# Nanobody edits at a strand and helix of NagD

## The target and its site

The target was ribonucleotide monophosphatase NagD from Spirochaetota, possibly a single domain of the enzyme. The site comprised a strand, a short loop and the helix that followed. The binder was a nanobody of 119 residues, numbered sequentially rather than by an antibody scheme. All structures and binding effects came from computer models of the interface, and none was measured.

Target: MKATKETLDHIRKKKAYFVNKPNPLMMRHALRTLGTTYEETIIVGDRMDTDIIAGIESQIETILVLTGVTDEKDMPKFAYAPTFVLESVSEIPQ

Starting nanobody: EVQLVESGGGVVQPGGSLRLSCAASGSISGVLYTAWYRQAPGKQRELVALINVYGNSASADSVKGRFTISRVNAKDTVYLQMNSLRPEDTALYYCYMFQEIGGREYDYWGQGTLVTVSS

Structure prediction before any mutation:
Amino acid sequence: MKATKETLDHIRKKKAYFVNKPNPLMMRHALRTLGTTYEETIIVGDRMDTDIIAGIESQIETILVLTGVTDEKDMPKFAYAPTFVLESVSEIPQ
Amino acid sequence: EVQLVESGGGVVQPGGSLRLSCAASGSISGVLYTAWYRQAPGKQRELVALINVYGNSASADSVKGRFTISRVNAKDTVYLQMNSLRPEDTALYYCYMFQEIGGREYDYWGQGTLVTVSS
């Protein structure tokens, strides 16, 4: 499973942040302190039940990487989805 | 009325390591999170990493796997461990602390500690 060129080009335009046990209000506030729009930011995580939901609650785009605790086959169990799914962090363009 | 003191900056070769410290004095009650920002000459300030009292954290992709933010259980000091340093990490690093008491919000900034990565 490889990300499309269009997906990678979209991600390349964003400032990505890797989250661990995220708090969506914390991220939103820290970005407001910079004066950055949320449209310029993407959150990367490996857990649907913490990382992805936090980005969605913050109205920030999300990448789920499948090298974590979440298997792609488990994604239909959630009522929400990440903006993009990548097989690993190495696919995230610089 | 919190005062932040950064330390640990310096000059280091590419591939080297530094540990930045941010020590808070004064009342840290109501502190929601601590962050490290950095600003290179002529560049916009950027968020490097942040952590709250519960261990929730985030870091920029540009430092992922190289920088680790942590806090000591004593709650008044936050560290940024910087490994595998690169010339593009050269910047003034600022400690920032966000506090909410009684519905009022307070922002505290350190004066910054300089990190220079060059051969």

In the starting model, binder residues 57 to 61 ran alongside the target strand (Lys15 to Asn20), joined to it by backbone hydrogen bonds. CDR2 also met the target loop (Lys21 to Asn23), while the framework and all three CDRs touched the target helix (Met26 to Leu34). Each variant was compared with the baseline, the best design up to that point. Edits always refer to the binder.

## Contacts with the helix, strand and loop

The first edit, p.Phe98Arg, replaced a CDR3 ring that lay against target His29. Relative to the baseline, it weakened the predicted association. No reliable binding arrangement emerged, so any explanation is tentative, but a flexible, charged chain may have been a poor substitute for nonpolar packing.

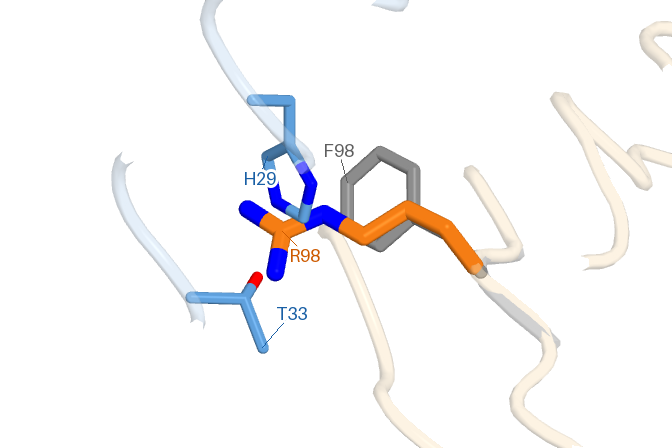
The p.Phe98Arg edit overlaid on the baseline pose near target His29 and Thr33, with the old side chain gray, the new one orange and target residues blue. Only one of the repeated predictions is pictured each time, with dashes for its possible hydrogen bonds; only those that persist from model to model count as bonds in the text.

In CDR2, p.Ser59Arg changed a residue whose backbone was hydrogen-bonded to that of target Phe18. The variant was predicted to keep about the baseline's affinity and was not adopted. The bond persisted, suggesting that this contact depended little on the side chain.

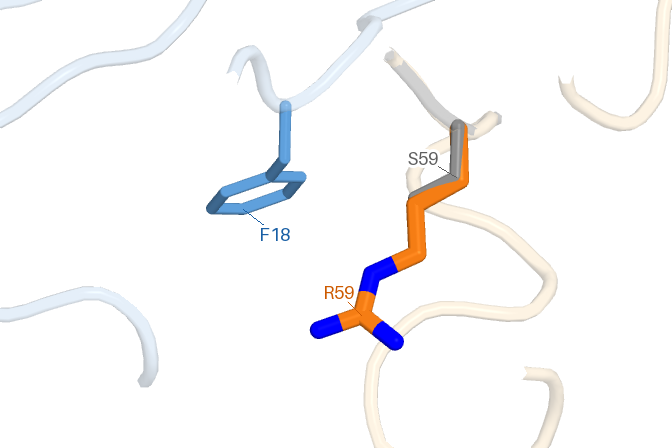
The p.Ser59Arg edit beside target Phe18.

The edit p.Asn56Gly removed a CDR2 side chain. Asn56 had rested on target Lys21, Pro22 and Asn23 and hydrogen-bonded to the Lys21 backbone. With glycine in place, modelled binding was far stronger, and this variant became the baseline.

Gly56 only grazed target Asn20 and Lys21. Elsewhere, binder Tyr37 and Asn52 gained hydrogen bonds to target Thr33 and Asn23, respectively, and binder Glu105 formed a salt bridge with target Arg32. Binder Tyr33 and Leu47 lost some helix contacts. Glycine's small size and backbone freedom probably let the nanobody settle more favorably against the site.

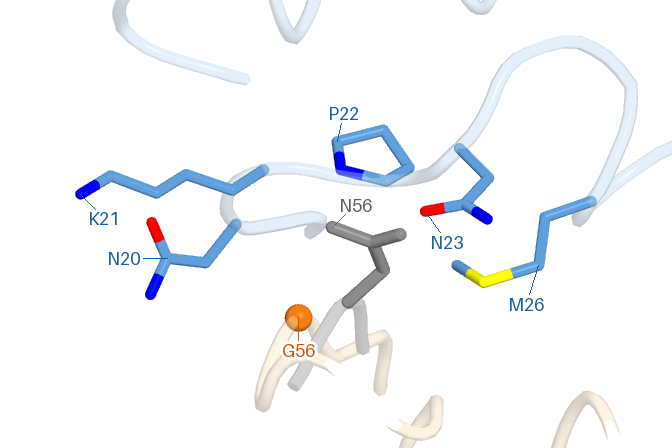
The p.Asn56Gly edit beside target Asn20 to Asn23 and Met26.

Next came p.Leu50Val/p.Asn52Asp/p.Ser57Asn/p.Phe98Leu. Leu50 and Asn52 had touched target Met26, with Asn52 also hydrogen-bonded to target Asn23. Ser57 had paired with the backbone of target Asn20, and Phe98 had covered target His29. In silico, the combination raised affinity, and all four edits were carried forward.

Val50 contacted target Met26 and Ala30, Asp52 bonded to the target Asn23 backbone, and Asn57 and Leu98 kept their predecessors' contacts. Binder Leu47 regained target Ala30 but lost a backbone bond to target Tyr17, and binder Tyr33 lost a bond to target His29. Smaller nonpolar side chains may have fitted the helix better, although no edit could be credited alone.

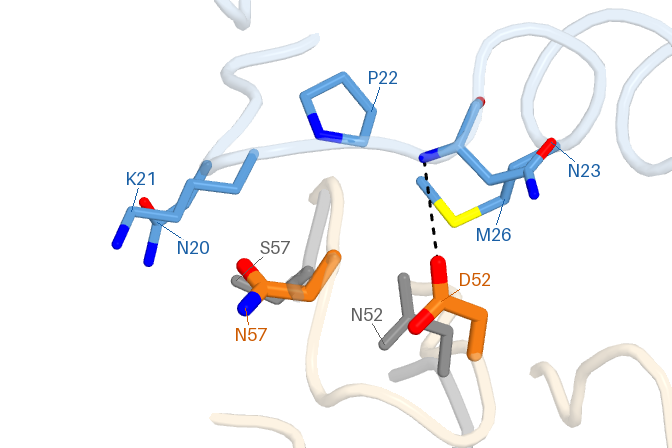
The p.Ser57Asn and p.Asn52Asp edits beside target Asn20 to Asn23 and Met26.

## The interface rim and the body of CDR2

The edit p.Asp107Glu lengthened a CDR3 residue that had no stable contact with the target. It weakened the computed association and was dropped. Glu107 brushed target Thr33, and binder Asp52 picked up contact with target Met26. These small changes did not explain the loss.

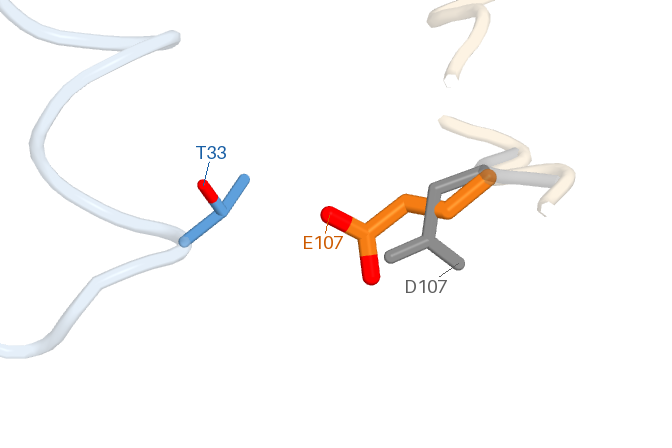
The p.Asp107Glu edit near target Thr33.

The variant p.Val50Phe/p.Gly56Tyr/p.Ala58Val enlarged three CDR2 residues. Val50 had sat on target Met26 and Ala30, Gly56 had skimmed the target loop, and Ala58 had touched target Val19. It was predicted to lose much of its affinity, and no dependable complex was obtained. The added bulk plausibly crowded a close-fitting surface, but the three effects were inseparable.

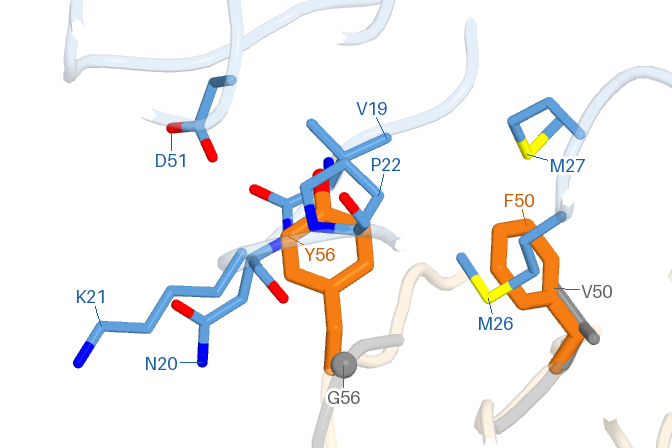
The p.Gly56Tyr and p.Val50Phe edits overlaid on the baseline pose near target Val19 to Pro22, Met26 and Met27.

In CDR1, p.Leu32Ile altered a residue in marginal contact with target His29. With this edit in place, predicted binding was weaker than for the baseline. Ile32 made no lasting contact. Binder Asp52 gained target Met26, but target Thr33 lost its hydrogen bond with binder Tyr37 and its packing with binder Tyr96. Branching nearer the backbone may have shifted CDR1 and, indirectly, the fit along the helix.

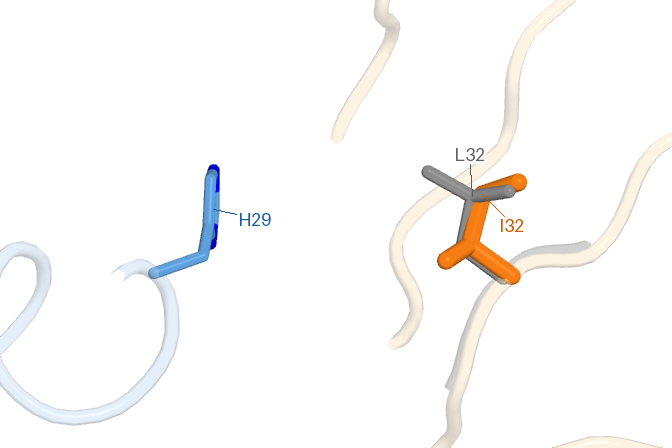
The p.Leu32Ile edit near target His29.

The combination p.Ala58Gly/p.Ser59Asp/p.Leu98Tyr changed residues that had met target Val19, the target Phe18 backbone and target His29, respectively. In silico, it lowered affinity sharply, and the model could not place the binder with confidence. Glycine and aspartate both tend to disfavor strands, so they may have loosened the backbone pairing, though Tyr98 could also have contributed.

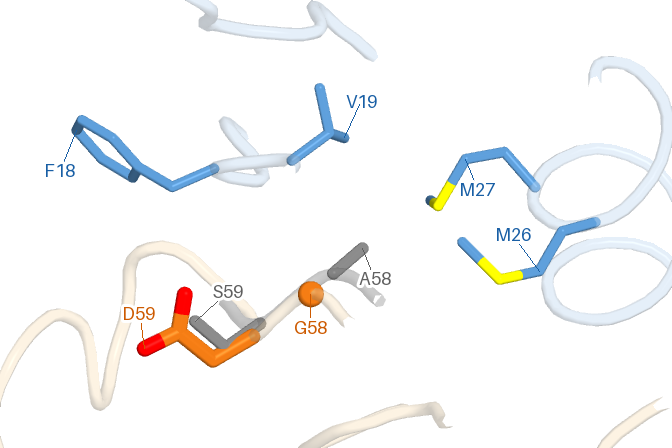
The p.Ser59Asp and p.Ala58Gly edits overlaid on the baseline pose near target Phe18, Val19, Met26 and Met27.

In p.Ile51Tyr/p.Asp52Phe/p.Ser59Gly/p.Leu98Asn, the replaced Ile51 had lightly touched target Met26. Asp52 and Ser59 had bonded to the backbones of target Asn23 and Phe18, and Leu98 had rested on target His29. The set greatly weakened the modelled association and left the pose uncertain. A phenylalanine side chain cannot form the hydrogen bond that Asp52 made, one of several possible causes.

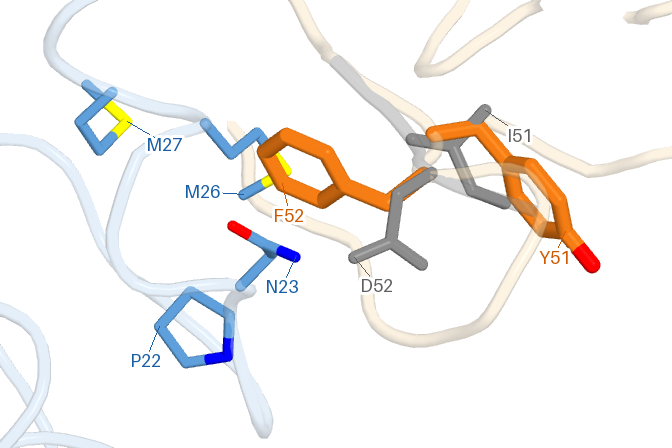
The p.Asp52Phe and p.Ile51Tyr edits overlaid on the baseline pose near target Pro22, Asn23, Met26 and Met27.

The variant p.Ile51Asp/p.Asp52Ser/p.Tyr96Phe/p.Glu105Tyr revisited the residues beside target Met26 and Asn23. It also replaced Tyr96, which lay on target Thr33, and Glu105, the salt-bridge partner of target Arg32. A large loss of affinity was predicted, again without a trustworthy pose. Tyr105 could not supply the negative charge, and Asp51 put a charge where nanobodies usually bury a nonpolar residue. Either might have mattered.

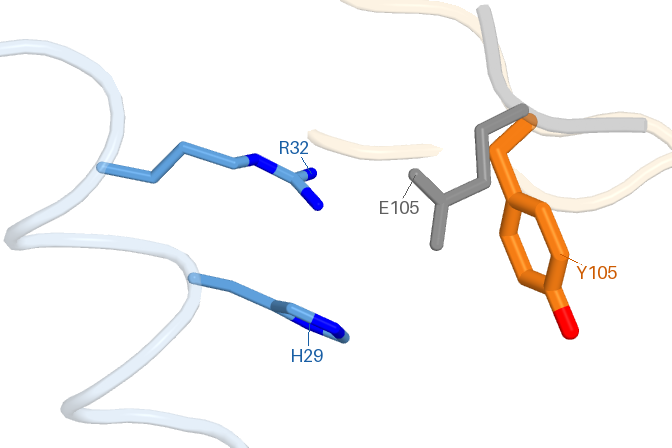
The p.Glu105Tyr edit overlaid on the baseline pose near target His29 and Arg32.

## The CDR2 turn and the helix face

The edit p.Asn57Ile changed the residue paired with the backbone of target Asn20. With isoleucine in place, computed binding was weaker, and the baseline stood. The backbone bond remained, and binder Asp52 added contact with target Met26, so the contacts offered no clear cause. A polar side chain may simply have suited this strand edge better.

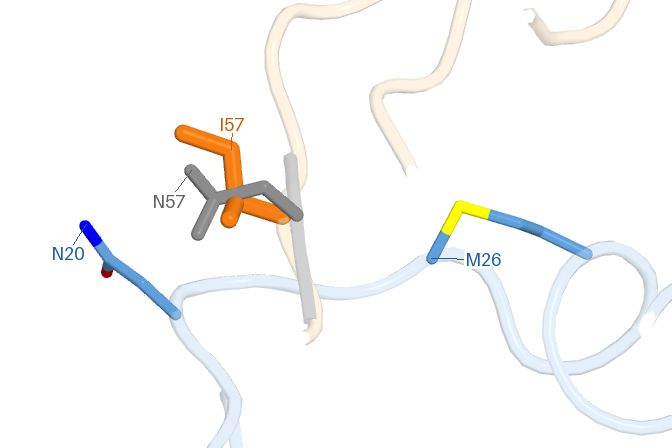
The p.Asn57Ile edit beside target Asn20 and Met26.

Next was p.Ser29Phe/p.Tyr33Phe/p.Asn57Ser/p.Leu98Arg. Ser29 had no regular target partner, whereas Tyr33 had lain on target His29 and Ala30 and hydrogen-bonded to their backbones. Asn57 had paired with target Asn20, and Leu98 had touched target His29. In silico, affinity fell far below the baseline's.

Phe29 stayed clear of the target, and Ser57 kept the backbone pairing. Phe33 contacted target Met26, His29 and Ala30 without hydrogen bonds, while Arg98 both touched and bonded to target His29. Binder Asp52 and Ala58 gained packing on target Met26 and Met27, but the Asp52 bond to target Asn23 and the Glu105 salt bridge disappeared. Those losses may have outweighed the gains, and Arg98 had already fared poorly alone.

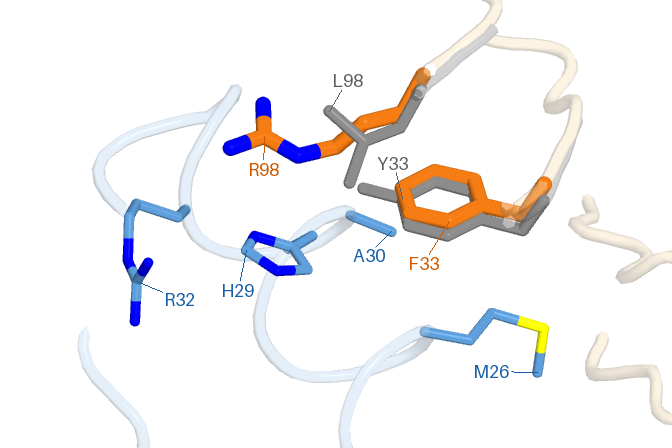
The p.Tyr33Phe and p.Leu98Arg edits beside target Met26, His29, Ala30 and Arg32.

The set p.Tyr33Leu/p.Val50Lys/p.Tyr96Asp/p.Leu98Met changed four residues that together had covered target Met26, His29, Ala30 and Thr33. It severely weakened the predicted association, and no credible binding mode was found. Lys50 and Asp96 introduced charges against a largely uncharged patch of the helix, a likely but unisolated cause.

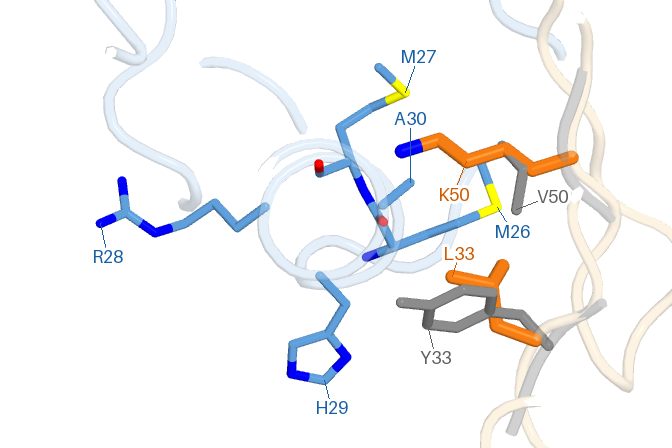
The p.Val50Lys and p.Tyr33Leu edits overlaid on the baseline pose near target Met26 to Ala30.

In p.Tyr33Leu/p.Val53Ser/p.Gly55Asp, the replacement of Tyr33, the partner of target His29 and Ala30, came with two CDR2 edits. Val53 had made no consistent contact, and Gly55 had just reached target Asn20. This variant was predicted to gain affinity and became the baseline.

Leu33 packed against target Met26 and His29, and binder Asp52 also met Met26. Ser53 remained away from the target, and Asp55 touched target Asn20 only faintly. The tyrosine's hydrogen bonds were thus dispensable here, and Leu33 alone was unlikely to explain the preceding result. The gain could have come from nonpolar packing, a more polar CDR2 turn, or both.

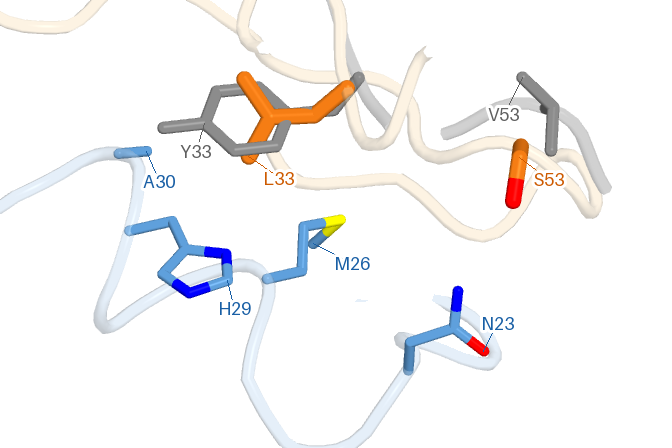
The p.Tyr33Leu and p.Val53Ser edits near target Asn23, Met26, His29 and Ala30.

The variant p.Leu33Pro/p.Asp52Ala/p.Ser59Thr/p.Tyr96Phe replaced Leu33, which covered target Met26 and His29, and Asp52, which bonded to target Asn23. Ser59 had paired with target Phe18, and Tyr96 had touched target Thr33. With these edits in place, expected binding was far weaker, and the pose was unresolved. Proline may have distorted the end of CDR1, and alanine lacked a side chain able to bond to the target loop.

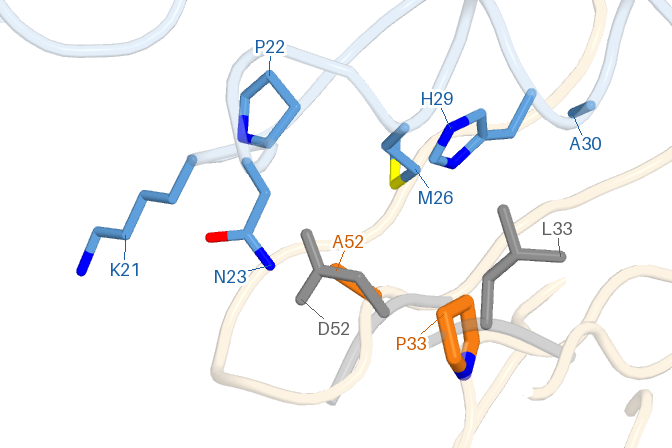
The p.Asp52Ala and p.Leu33Pro edits overlaid on the baseline pose near target Lys21 to Asn23, Met26, His29 and Ala30.

The edit p.Gly56Val added a side chain where glycine had lightly touched target Asn20, Lys21, Pro22 and Met26. In silico, it lowered affinity greatly and was not kept. Val56 pressed on target Lys21, Asn23 and Met26, and binder Asn57 gained a backbone bond to target Asn20. However, binder Asp52 lost both its bond and its packing with target Asn23. As with asparagine, a side chain here seemed to hinder the fit despite making more contacts of its own.

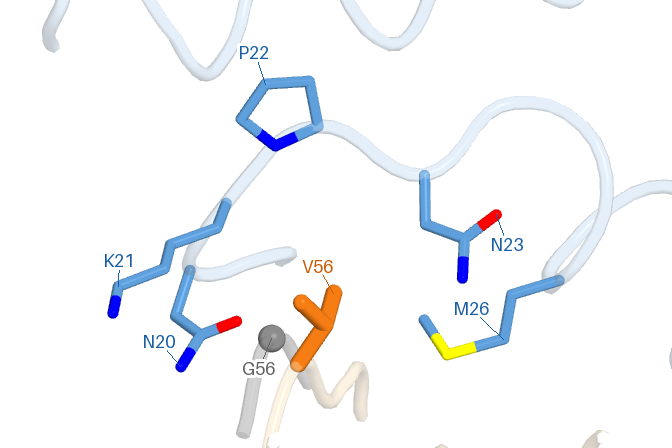
The p.Gly56Val edit beside target Asn20 to Asn23 and Met26.

## What the target wants from a binder

The best design carried p.Tyr33Leu/p.Leu50Val/p.Asn52Asp/p.Val53Ser/p.Gly55Asp/p.Asn56Gly/p.Ser57Asn/p.Phe98Leu. It had a confidently modelled interface and was predicted to bind far better than the starting nanobody.

Final nanobody: EVQLVESGGGVVQPGGSLRLSCAASGSISGVLLTAWYRQAPGKQRELVAVIDSYDGNASADSVKGRFTISRVNAKDTVYLQMNSLRPEDTALYYCYMLQEIGGREYDYWGQGTLVTVSS

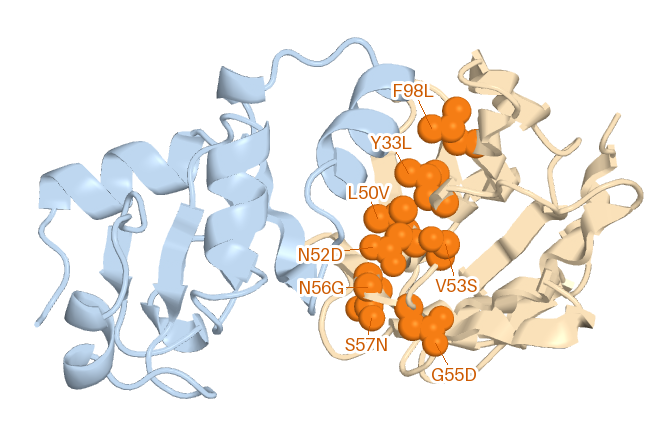
The final complex, with the target pale blue, the binder pale orange and side chains that differ from the start shown as orange spheres.

Along the target strand, the predictions favored backbone pairing through binder positions 57, 59 and 61, with a small Ala58 against target Val19. Position 59 tolerated arginine, whereas position 57 did better with asparagine than isoleucine. At the target loop, the clearest preference was for glycine at binder position 56, accompanied by a hydrogen-bonding residue such as Asp52.

On the helix, the predictions favored modest nonpolar side chains at binder positions 33, 50 and 98, though these were adopted only in combinations. Binder Tyr96 lay on target Thr33, and Glu105 paired with target Arg32. Binder Tyr37, Arg45, Glu46, Leu47 and Trp109 supplied framework contacts but were never varied.

The predictions argued against a side chain at binder position 56, arginine at 98, and even the conservative edits p.Leu32Ile and p.Asp107Glu. Less certainly, they disfavored bulk or charge at 50, strand-weakening residues at 58 and 59, and loss of the polar links to target Asn23 and Arg32.